The target is a carboxypeptidase regulatory-like domain-containing protein from Planctomycetaceae.

Target sequence: MRQLSFLMLLNILLITGCSKGGSDAPALTSVSGVVMSKGKPMPGVNLEFRPEKSGAPSYATTNETGEFVLSYSDGREGAVPGSHTVKMIESFAPTSADGGDSPPPARPPGPPKEKTMKIEVKEDTTSMELSFD

Starting minibinder sequence: SAKEKLEKLIVKFFEEADAEIYQELYRMMIKLLKNGEMSKPELFRIVDETYEEYVKENGDKDRAYVQNGLFYIINMIKNVAQ

The predicted pose of the binder on its target:
Amino acid sequence: MRQLSFLMLLNILLITGCSKGGSDAPALTSVSGVVMSKGKPMPGVNLEFRPEKSGAPSYATTNETGEFVLSYSDGREGAVPGSHTVKMIESFAPTSADGGDSPPPARPPGPPKEKTMKIEVKEDTTSMELSFD
Amino acid sequence: SAKEKLEKLIVKFFEEADAEIYQELYRMMIKLLKNGEMSKPELFRIVDETYEEYVKENGDKDRAYVQNGLFYIINMIKNVAQ
């Protein structure tokens, strides 16, 4: 608890205090793809790619055509290479362009559908196809 | 500090997820970005670290709802280009 809060502060300070030369931020590779359900692209899926070894997670939400592009936890595009635990969760009410002005929906009575899988992230992983089935 | 205020508001949104809290987050993030007090990478980092600490302290209780809240805020930061 205090140690996690301390690590969060330390990580932020290291990133903001980083000078020239090498960076402590990990190298990233681009990751993009599509989420499919029952043979159709599935919009409104929240994706969390959490690396199993080192690094922070990467996030995306599938758009109207079921496509996604991962953003690392510091906002850069991509994910650390290596094995990831991927969690896909159906969004309650995905809004792409208007996310800032739209109120969140009321919570549904049950938990949203979710699926977990393991995925190896390799360099230049484009056109990844994930199944939400 | 601005970071502490932001963290408290993010936690409040994880717990309540109502429209007024969401709009307050949005206005605070716009203000912090436009005033130069924070950058988008810093906002993403704070949100991720706040989420990780919240889940660690609260376990799996309402985990799916809290994670949906996280994605609302992540998408907010992506869209706060102004």

All structures and binding effects here are computed predictions, and none was measured.

## Trial 1: F71→N

F71→N is predicted to make binding much weaker than in the starting design, our first baseline. On binder helix 4, F71 lies against target N46, L47 and Y59. With asparagine there, the binder cannot be placed reliably, which suggests that this patch of strands needs a large nonpolar partner. F71 stays.

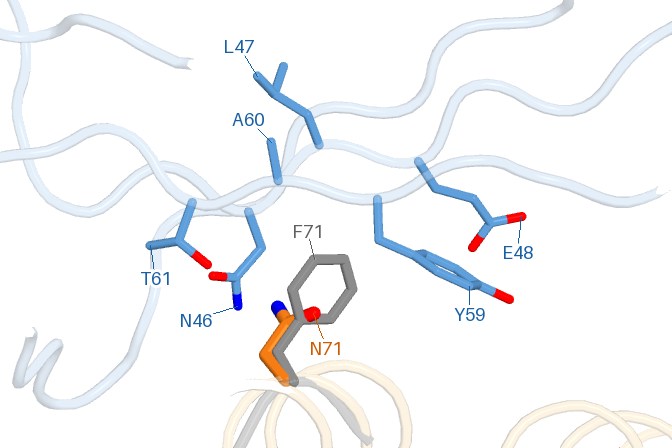
F71→N laid onto the earlier pose near target N46, L47 and Y59, with the old side chain gray, the new one orange and target residues blue. These views use one predicted model apiece and draw its polar contacts as dashes; some don't hold up in repeat predictions, and the text doesn't count them.

## Trial 2: E42→G, E49→D, Y51→K

Together, E42→G, E49→D and Y51→K are unfavorable for predicted binding and are dropped. Of these helix 3 residues, only Y51 reaches the target, grazing its E48 and R50. The variant has no dependable pose, and such sparse contacts do not explain why. Glycine may destabilize the helix, but its effect is not isolated.

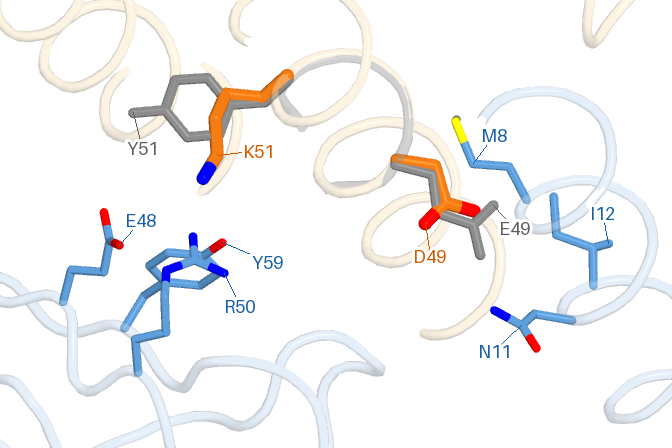
Y51→K and E49→D laid onto the earlier pose, with target residues including E48, R50 and Y59.

## Trial 3: D48→S

After D48→S, the binder is expected to hold the target more tightly than the baseline does. This helix 3 position trades a hydrogen bond to target Y59 for one to the backbone of target S73. The pose shifts, costing binder Y22 and Y26 contacts with target G99 and G100. A small, neutral side chain may sit more easily here, close to the target's acidic D74. S48 is carried forward.

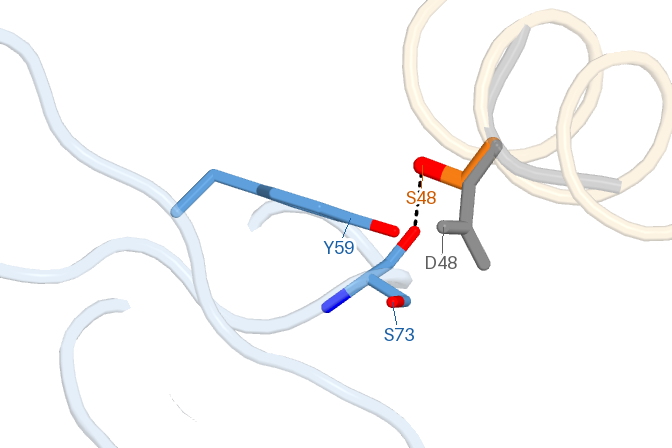
D48→S beside target Y59 and S73, with the old binder laid onto the new pose.

## Trial 4: K78→R

K78→R makes essentially no difference to modelled binding. The helix 4 lysine already hydrogen-bonds to target S71; arginine keeps that bond and adds one to the backbone of target V69. Perhaps the addition only repays the cost of displacing water. The baseline keeps K78.

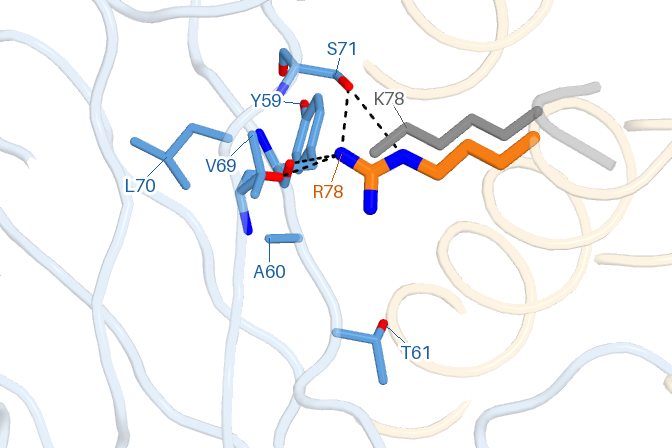
K78→R near target V69, L70 and S71.

## Trial 5: I74→R

I74→R is computed to be favorable for binding and joins the baseline. Like isoleucine, the helix 4 arginine rests against target Y59, but it also hydrogen-bonds to target S71 and the backbone of target Y72 and S73. Its long stem and polar tip plausibly suit an aromatic ring bordered by a loop. Elsewhere, binder Y51 and R63 engage target E48, while binder N75 and K78 lose hydrogen bonds.

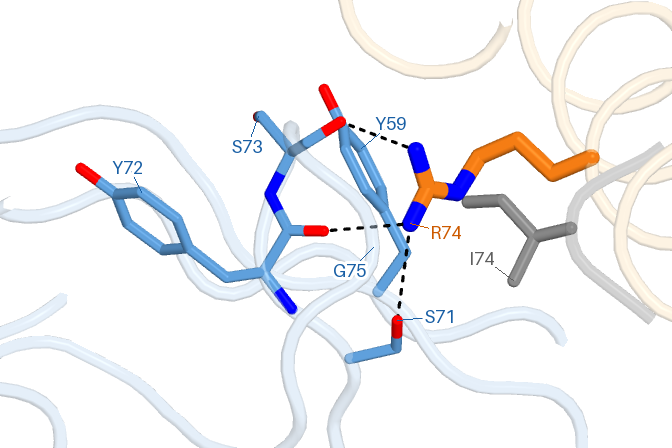
I74→R with target Y59, S71, Y72 and S73.

## Trial 6: Q67→L

With Q67→L, the predicted grip is about as tight as the baseline's. On helix 4, glutamine hydrogen-bonds to target E48 and touches target I89. Leucine gives up the bond and spreads across target N46, Y59 and I89, apparently an even exchange of polar for nonpolar contact. The substitution is not kept.

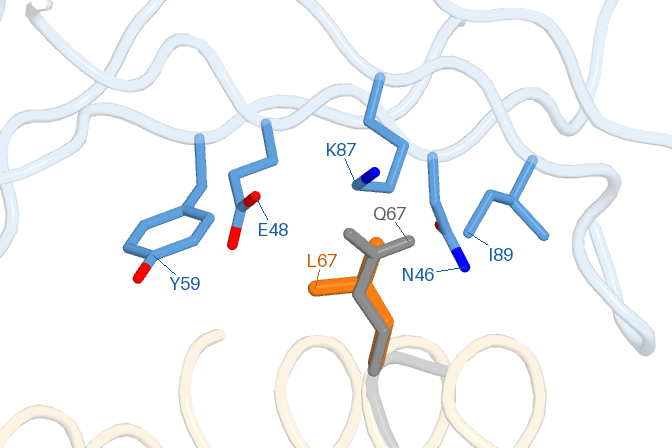
Q67→L among target N46, E48, Y59 and I89.

## Trial 7: D60→W

D60→W makes predicted binding weaker. The aspartate sits in a binder loop with no lasting target contact, and tryptophan only brushes target K87. The contacts do not account for the loss, though the loop may tolerate a bulky aromatic poorly. D60 stays.

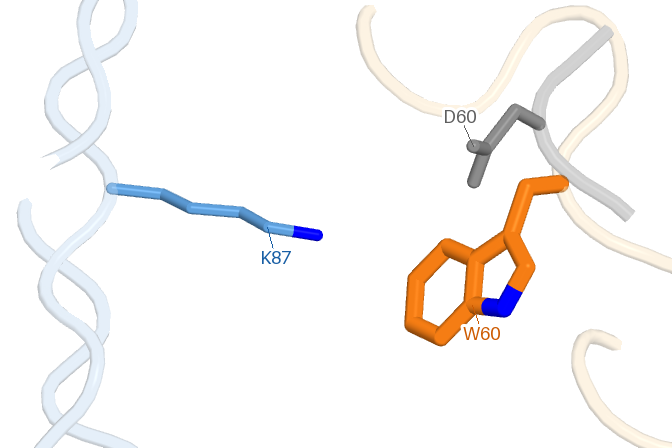
D60→W near target K87.

## Trial 8: F44→L, F71→K, N75→D

The combination of F44→L, F71→K and N75→D is strongly unfavorable for modelled binding and is discarded. In the baseline, F44 covers target D74 and G75, F71 covers target N46, L47, Y59 and A60, and N75 has no stable partner. The variant finds no convincing pose. Given trial 1, losing F71 is the likeliest cause, although the other substitutions may contribute.

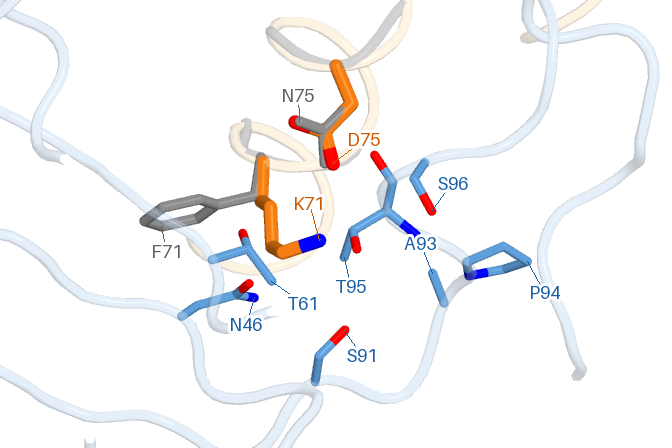
F71→K and N75→D laid onto the earlier pose near target N46, T61, S91 and S96.

## Trial 9: F44→S

After F44→S, the binder is predicted to hold on more loosely than the baseline does. Serine on helix 3 still touches target D74 but no longer reaches G75, and binder R74 loses its hydrogen bond to target S71. A broad ring probably covers this loop better, since glycine leaves the backbone exposed. F44 is retained.

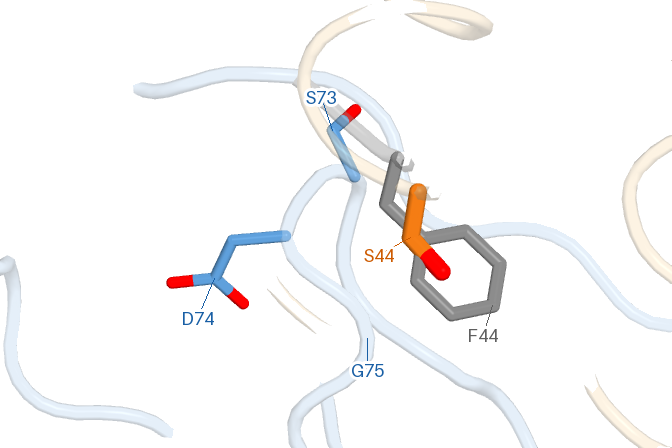
F44→S beside target S73, D74 and G75.

## Trial 10: N68→I, R74→I

N68→I with R74→I makes computed binding much weaker, and neither is kept. On helix 4, N68 hydrogen-bonds to target N46 and the backbone of target F92; I68 instead leans on target I89, F92 and P112 in a shifted pose. I74 retains contact with target Y59 but cannot bond to the neighboring loop. Undoing trial 5 probably explains part of the loss, while the share due to I68 is unknown.

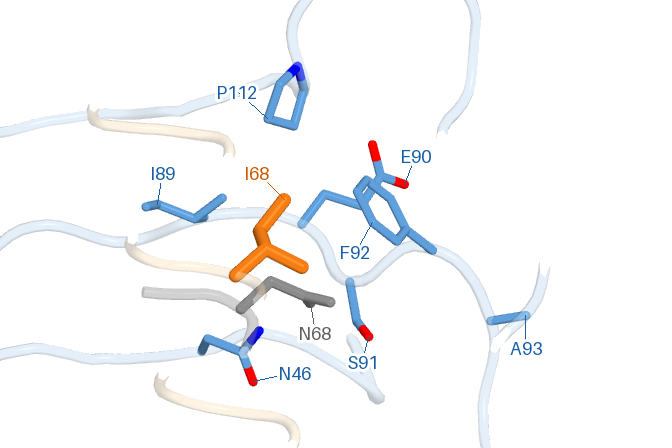
N68→I among target N46, I89, F92 and P112.

## Trial 11: N68→D

N68→D is predicted to be unfavorable for binding. Aspartate keeps the hydrogen bond to target N46 and adds others to target S91 and the A93 backbone, but leaves target F92. That lost contact, or the cost of partly burying a charge, may outweigh the new bonds. The baseline is unchanged.

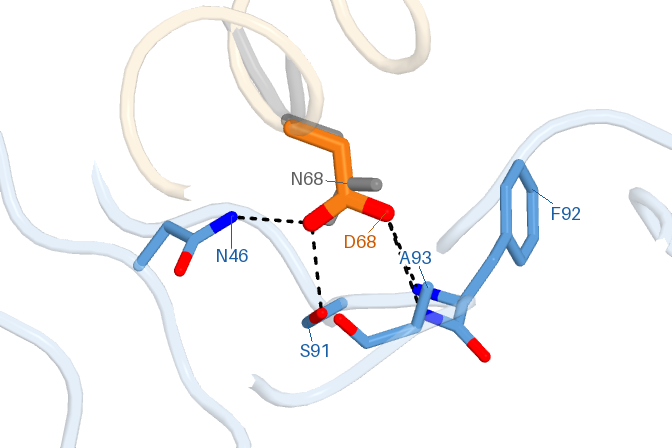
N68→D with target N46, S91, F92 and A93.

## Trial 12: Y26→E, N68→V, Y72→E

With Y26→E, N68→V and Y72→E, the modelled hold is looser than the baseline's, so the set is dropped. Position 26 on helix 2 has no consistent partner before or after. V68 touches target F92 without asparagine's hydrogen bonds, and E72 on helix 4 gives up tyrosine's contacts with target A93 and P94. Bonds to target E48 and S71 also disappear. These losses seem to go uncompensated, but no single substitution can be blamed.

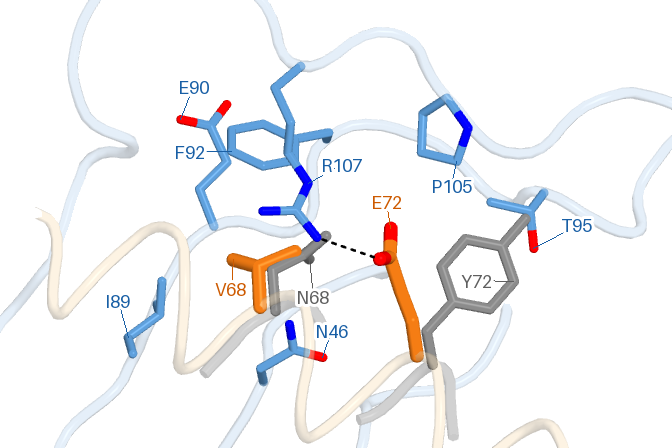
N68→V and Y72→E with target residues including N46, F92 and R107.

## Trial 13: E52→I

E52→I is expected to make binding far weaker. The helix 3 glutamate forms a salt bridge with target R50, whereas isoleucine merely skims target P57. The simplest reading is that this charge pair is an important anchor, which a nonpolar side chain cannot replace. E52 stays.

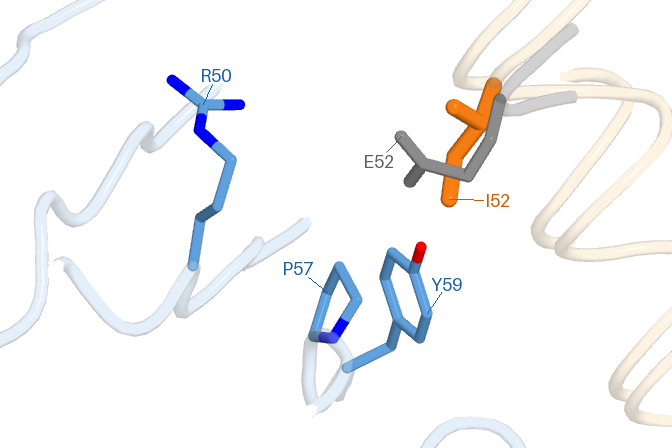
E52→I near target R50, P57 and Y59.

## Trial 14: P41→R, L70→H

Together, P41→R and L70→H are strongly favorable for predicted binding, and both enter the baseline. On helix 3, proline hardly reaches target D74, whereas arginine forms a salt bridge with it and lies against target R76 despite their like charges. On helix 4, histidine touches target Y59, as leucine does. Binder N75 regains its hydrogen bond to target T61, while binder Y51 and R63 release target E48. The new salt bridge is an appealing explanation, but neither substitution is tested alone.

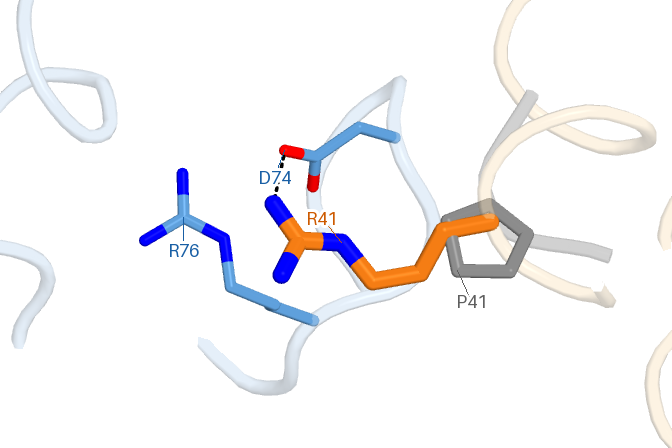
P41→R beside target D74 and R76.

## Trial 15: N68→V

After N68→V, the binder is computed to hold on about as tightly as the baseline does. Valine forfeits the hydrogen bonds to target N46 and F92 and nestles against target I89, F92 and P112. As the pose shifts, binder Y65 gains bonds to the backbone of target P108 and P109. Gains and losses appear to cancel, and the baseline is unchanged.

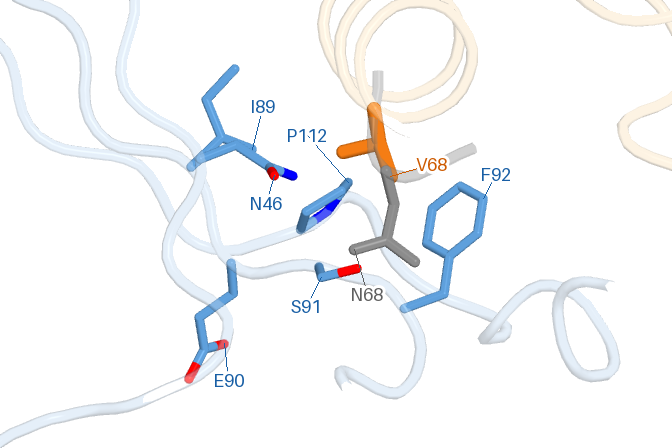
N68→V among target N46, I89, F92 and P112.

## Trial 16: K56→E, E57→K, F71→N

K56→E, E57→K and F71→N together make predicted binding weaker and are discarded. The swapped charges on helix 3 have no persistent target contact in either arrangement. N71 reaches only target N46, leaving L47, Y59 and A60, and binder R41 loses its salt bridge. The shrunken footprint at position 71 is the likely cause, in line with trial 1.

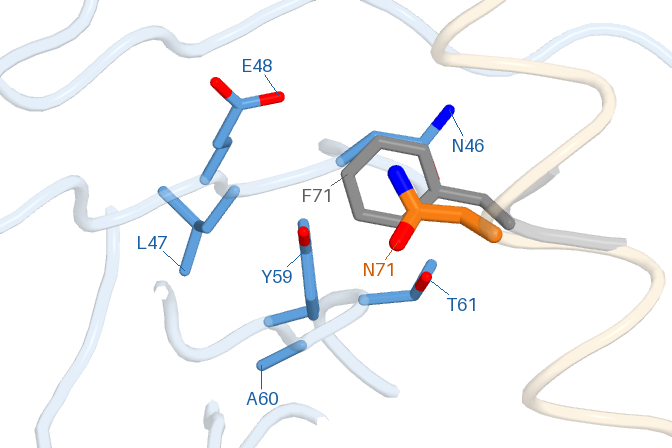
F71→N with target N46, L47, Y59 and A60.

## Trial 17: F71→Y

F71→Y is strongly unfavorable for computed binding. Tyrosine keeps phenylalanine's contacts and adds hydrogen bonds to the backbone of target L47 and E48, although binder N75 loses its bond to target T61. The contacts do not explain so large a loss. Burying a hydroxyl may be costly here, which would fit the poor showing of the other polar replacements. F71 remains.

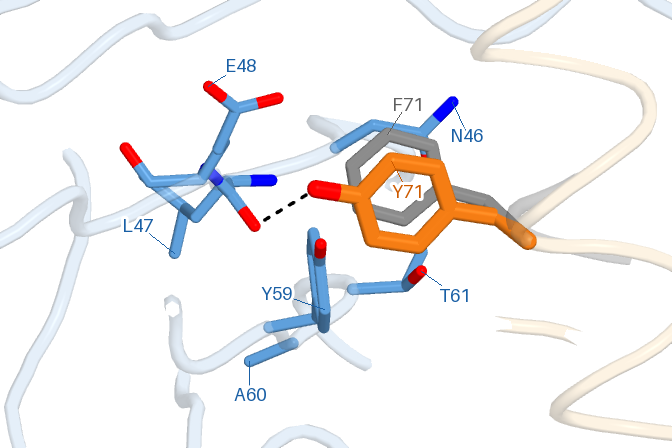
F71→Y near target L47, E48, Y59 and T61.

## Trial 18: Q67→L, N68→V, Y72→E

After Q67→L, N68→V and Y72→E, the binder is predicted to grip more tightly than the baseline does, and all three are carried forward. L67 settles against target I89, V68 exchanges hydrogen bonds for nonpolar contact with target I89 and F92, and position 72 leaves target P94 to touch P104 and form a salt bridge with R107. In the shifted pose, binder A19 and Y22 engage the target loop from G100 to P103.

Q67→L and N68→V are each neutral alone, and N68→V with Y72→E belongs to the losing set in trial 12, where this salt bridge is absent. The benefit therefore seems to depend on the surrounding residues and the pose.

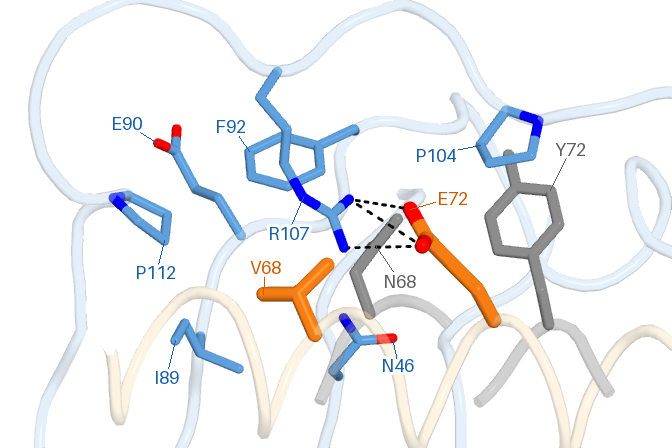
N68→V and Y72→E with target I89, F92, P104 and R107.

## Trial 19: Y22→L, H70→I, R74→F

Y22→L, H70→I and R74→F make modelled binding much weaker and are not kept. On helix 2, L22 retains target P104 but loses target S102, P103 and the hydrogen bond to the G100 backbone. I70 scarcely meets target Y59, while F74 touches that ring but cannot bond to the backbone of target Y72 and S73. Each position gives something up, so the loss may well be shared.

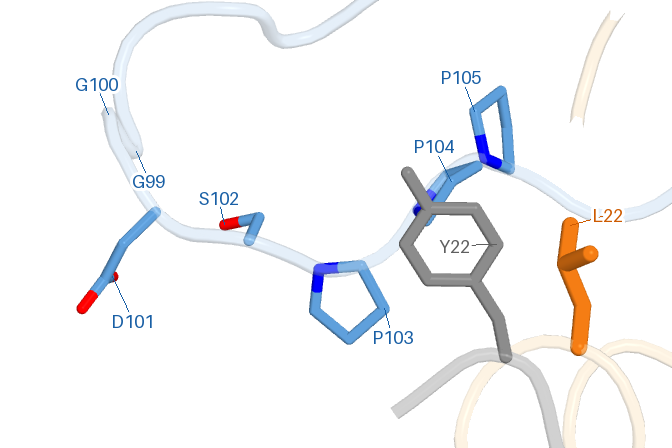
Y22→L beside the target loop from G99 to P105.

## The final design

The best design overall comes from trial 18 and is predicted to bind far more strongly than the start. It carries P41→R, D48→S, Q67→L, N68→V, L70→H, Y72→E and I74→R.

Final sequence: SAKEKLEKLIVKFFEEADAEIYQELYRMMIKLLKNGEMSKRELFRIVSETYEEYVKENGDKDRAYVLVGHFEIRNMIKNVAQ

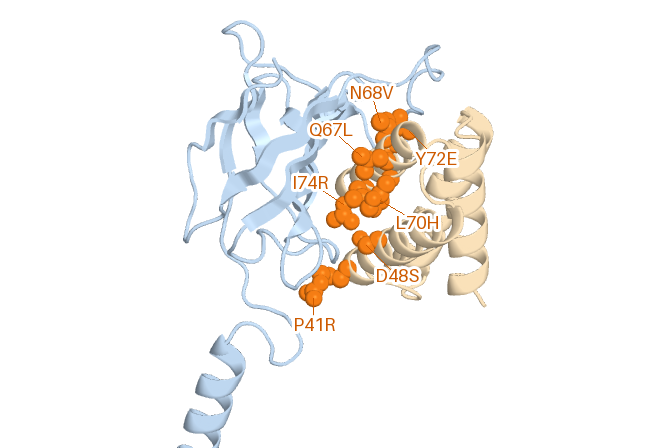
The final complex, with the target pale blue, the binder pale orange and side chains that differ from the start as orange spheres.

## What this target wants

The predictions favor a nonpolar center on binder helix 4, with phenylalanine at 71 over target N46, L47, Y59 and A60. Beside it, they favor arginine at 74, which can lie along target Y59 while bonding to the adjacent loop's backbone. On helix 3, they prefer glutamate at 52 opposite target R50, phenylalanine at 44 against target D74 and G75, and serine over aspartate at 48. Arginine at 41, facing target D74, and histidine at 70 are supported as a pair.

Toward target I89, F92 and R107, the favored combination is aliphatic side chains at binder 67 and 68 with glutamate at 72. Binder Y22 and Y65 supply rings and hydrogen bonds to the target's proline-rich loop, though neither is tested alone.

The predictions argue against polar groups at binder 71, even tyrosine's hydroxyl, and against aspartate at 68, tryptophan at 60, serine at 44 and nonpolar replacements at 52 or 74. Extra hydrogen bonds alone do not reliably improve predicted binding; the favored designs keep the central phenylalanine and surround it with side chains matched to the target's charges and exposed backbone.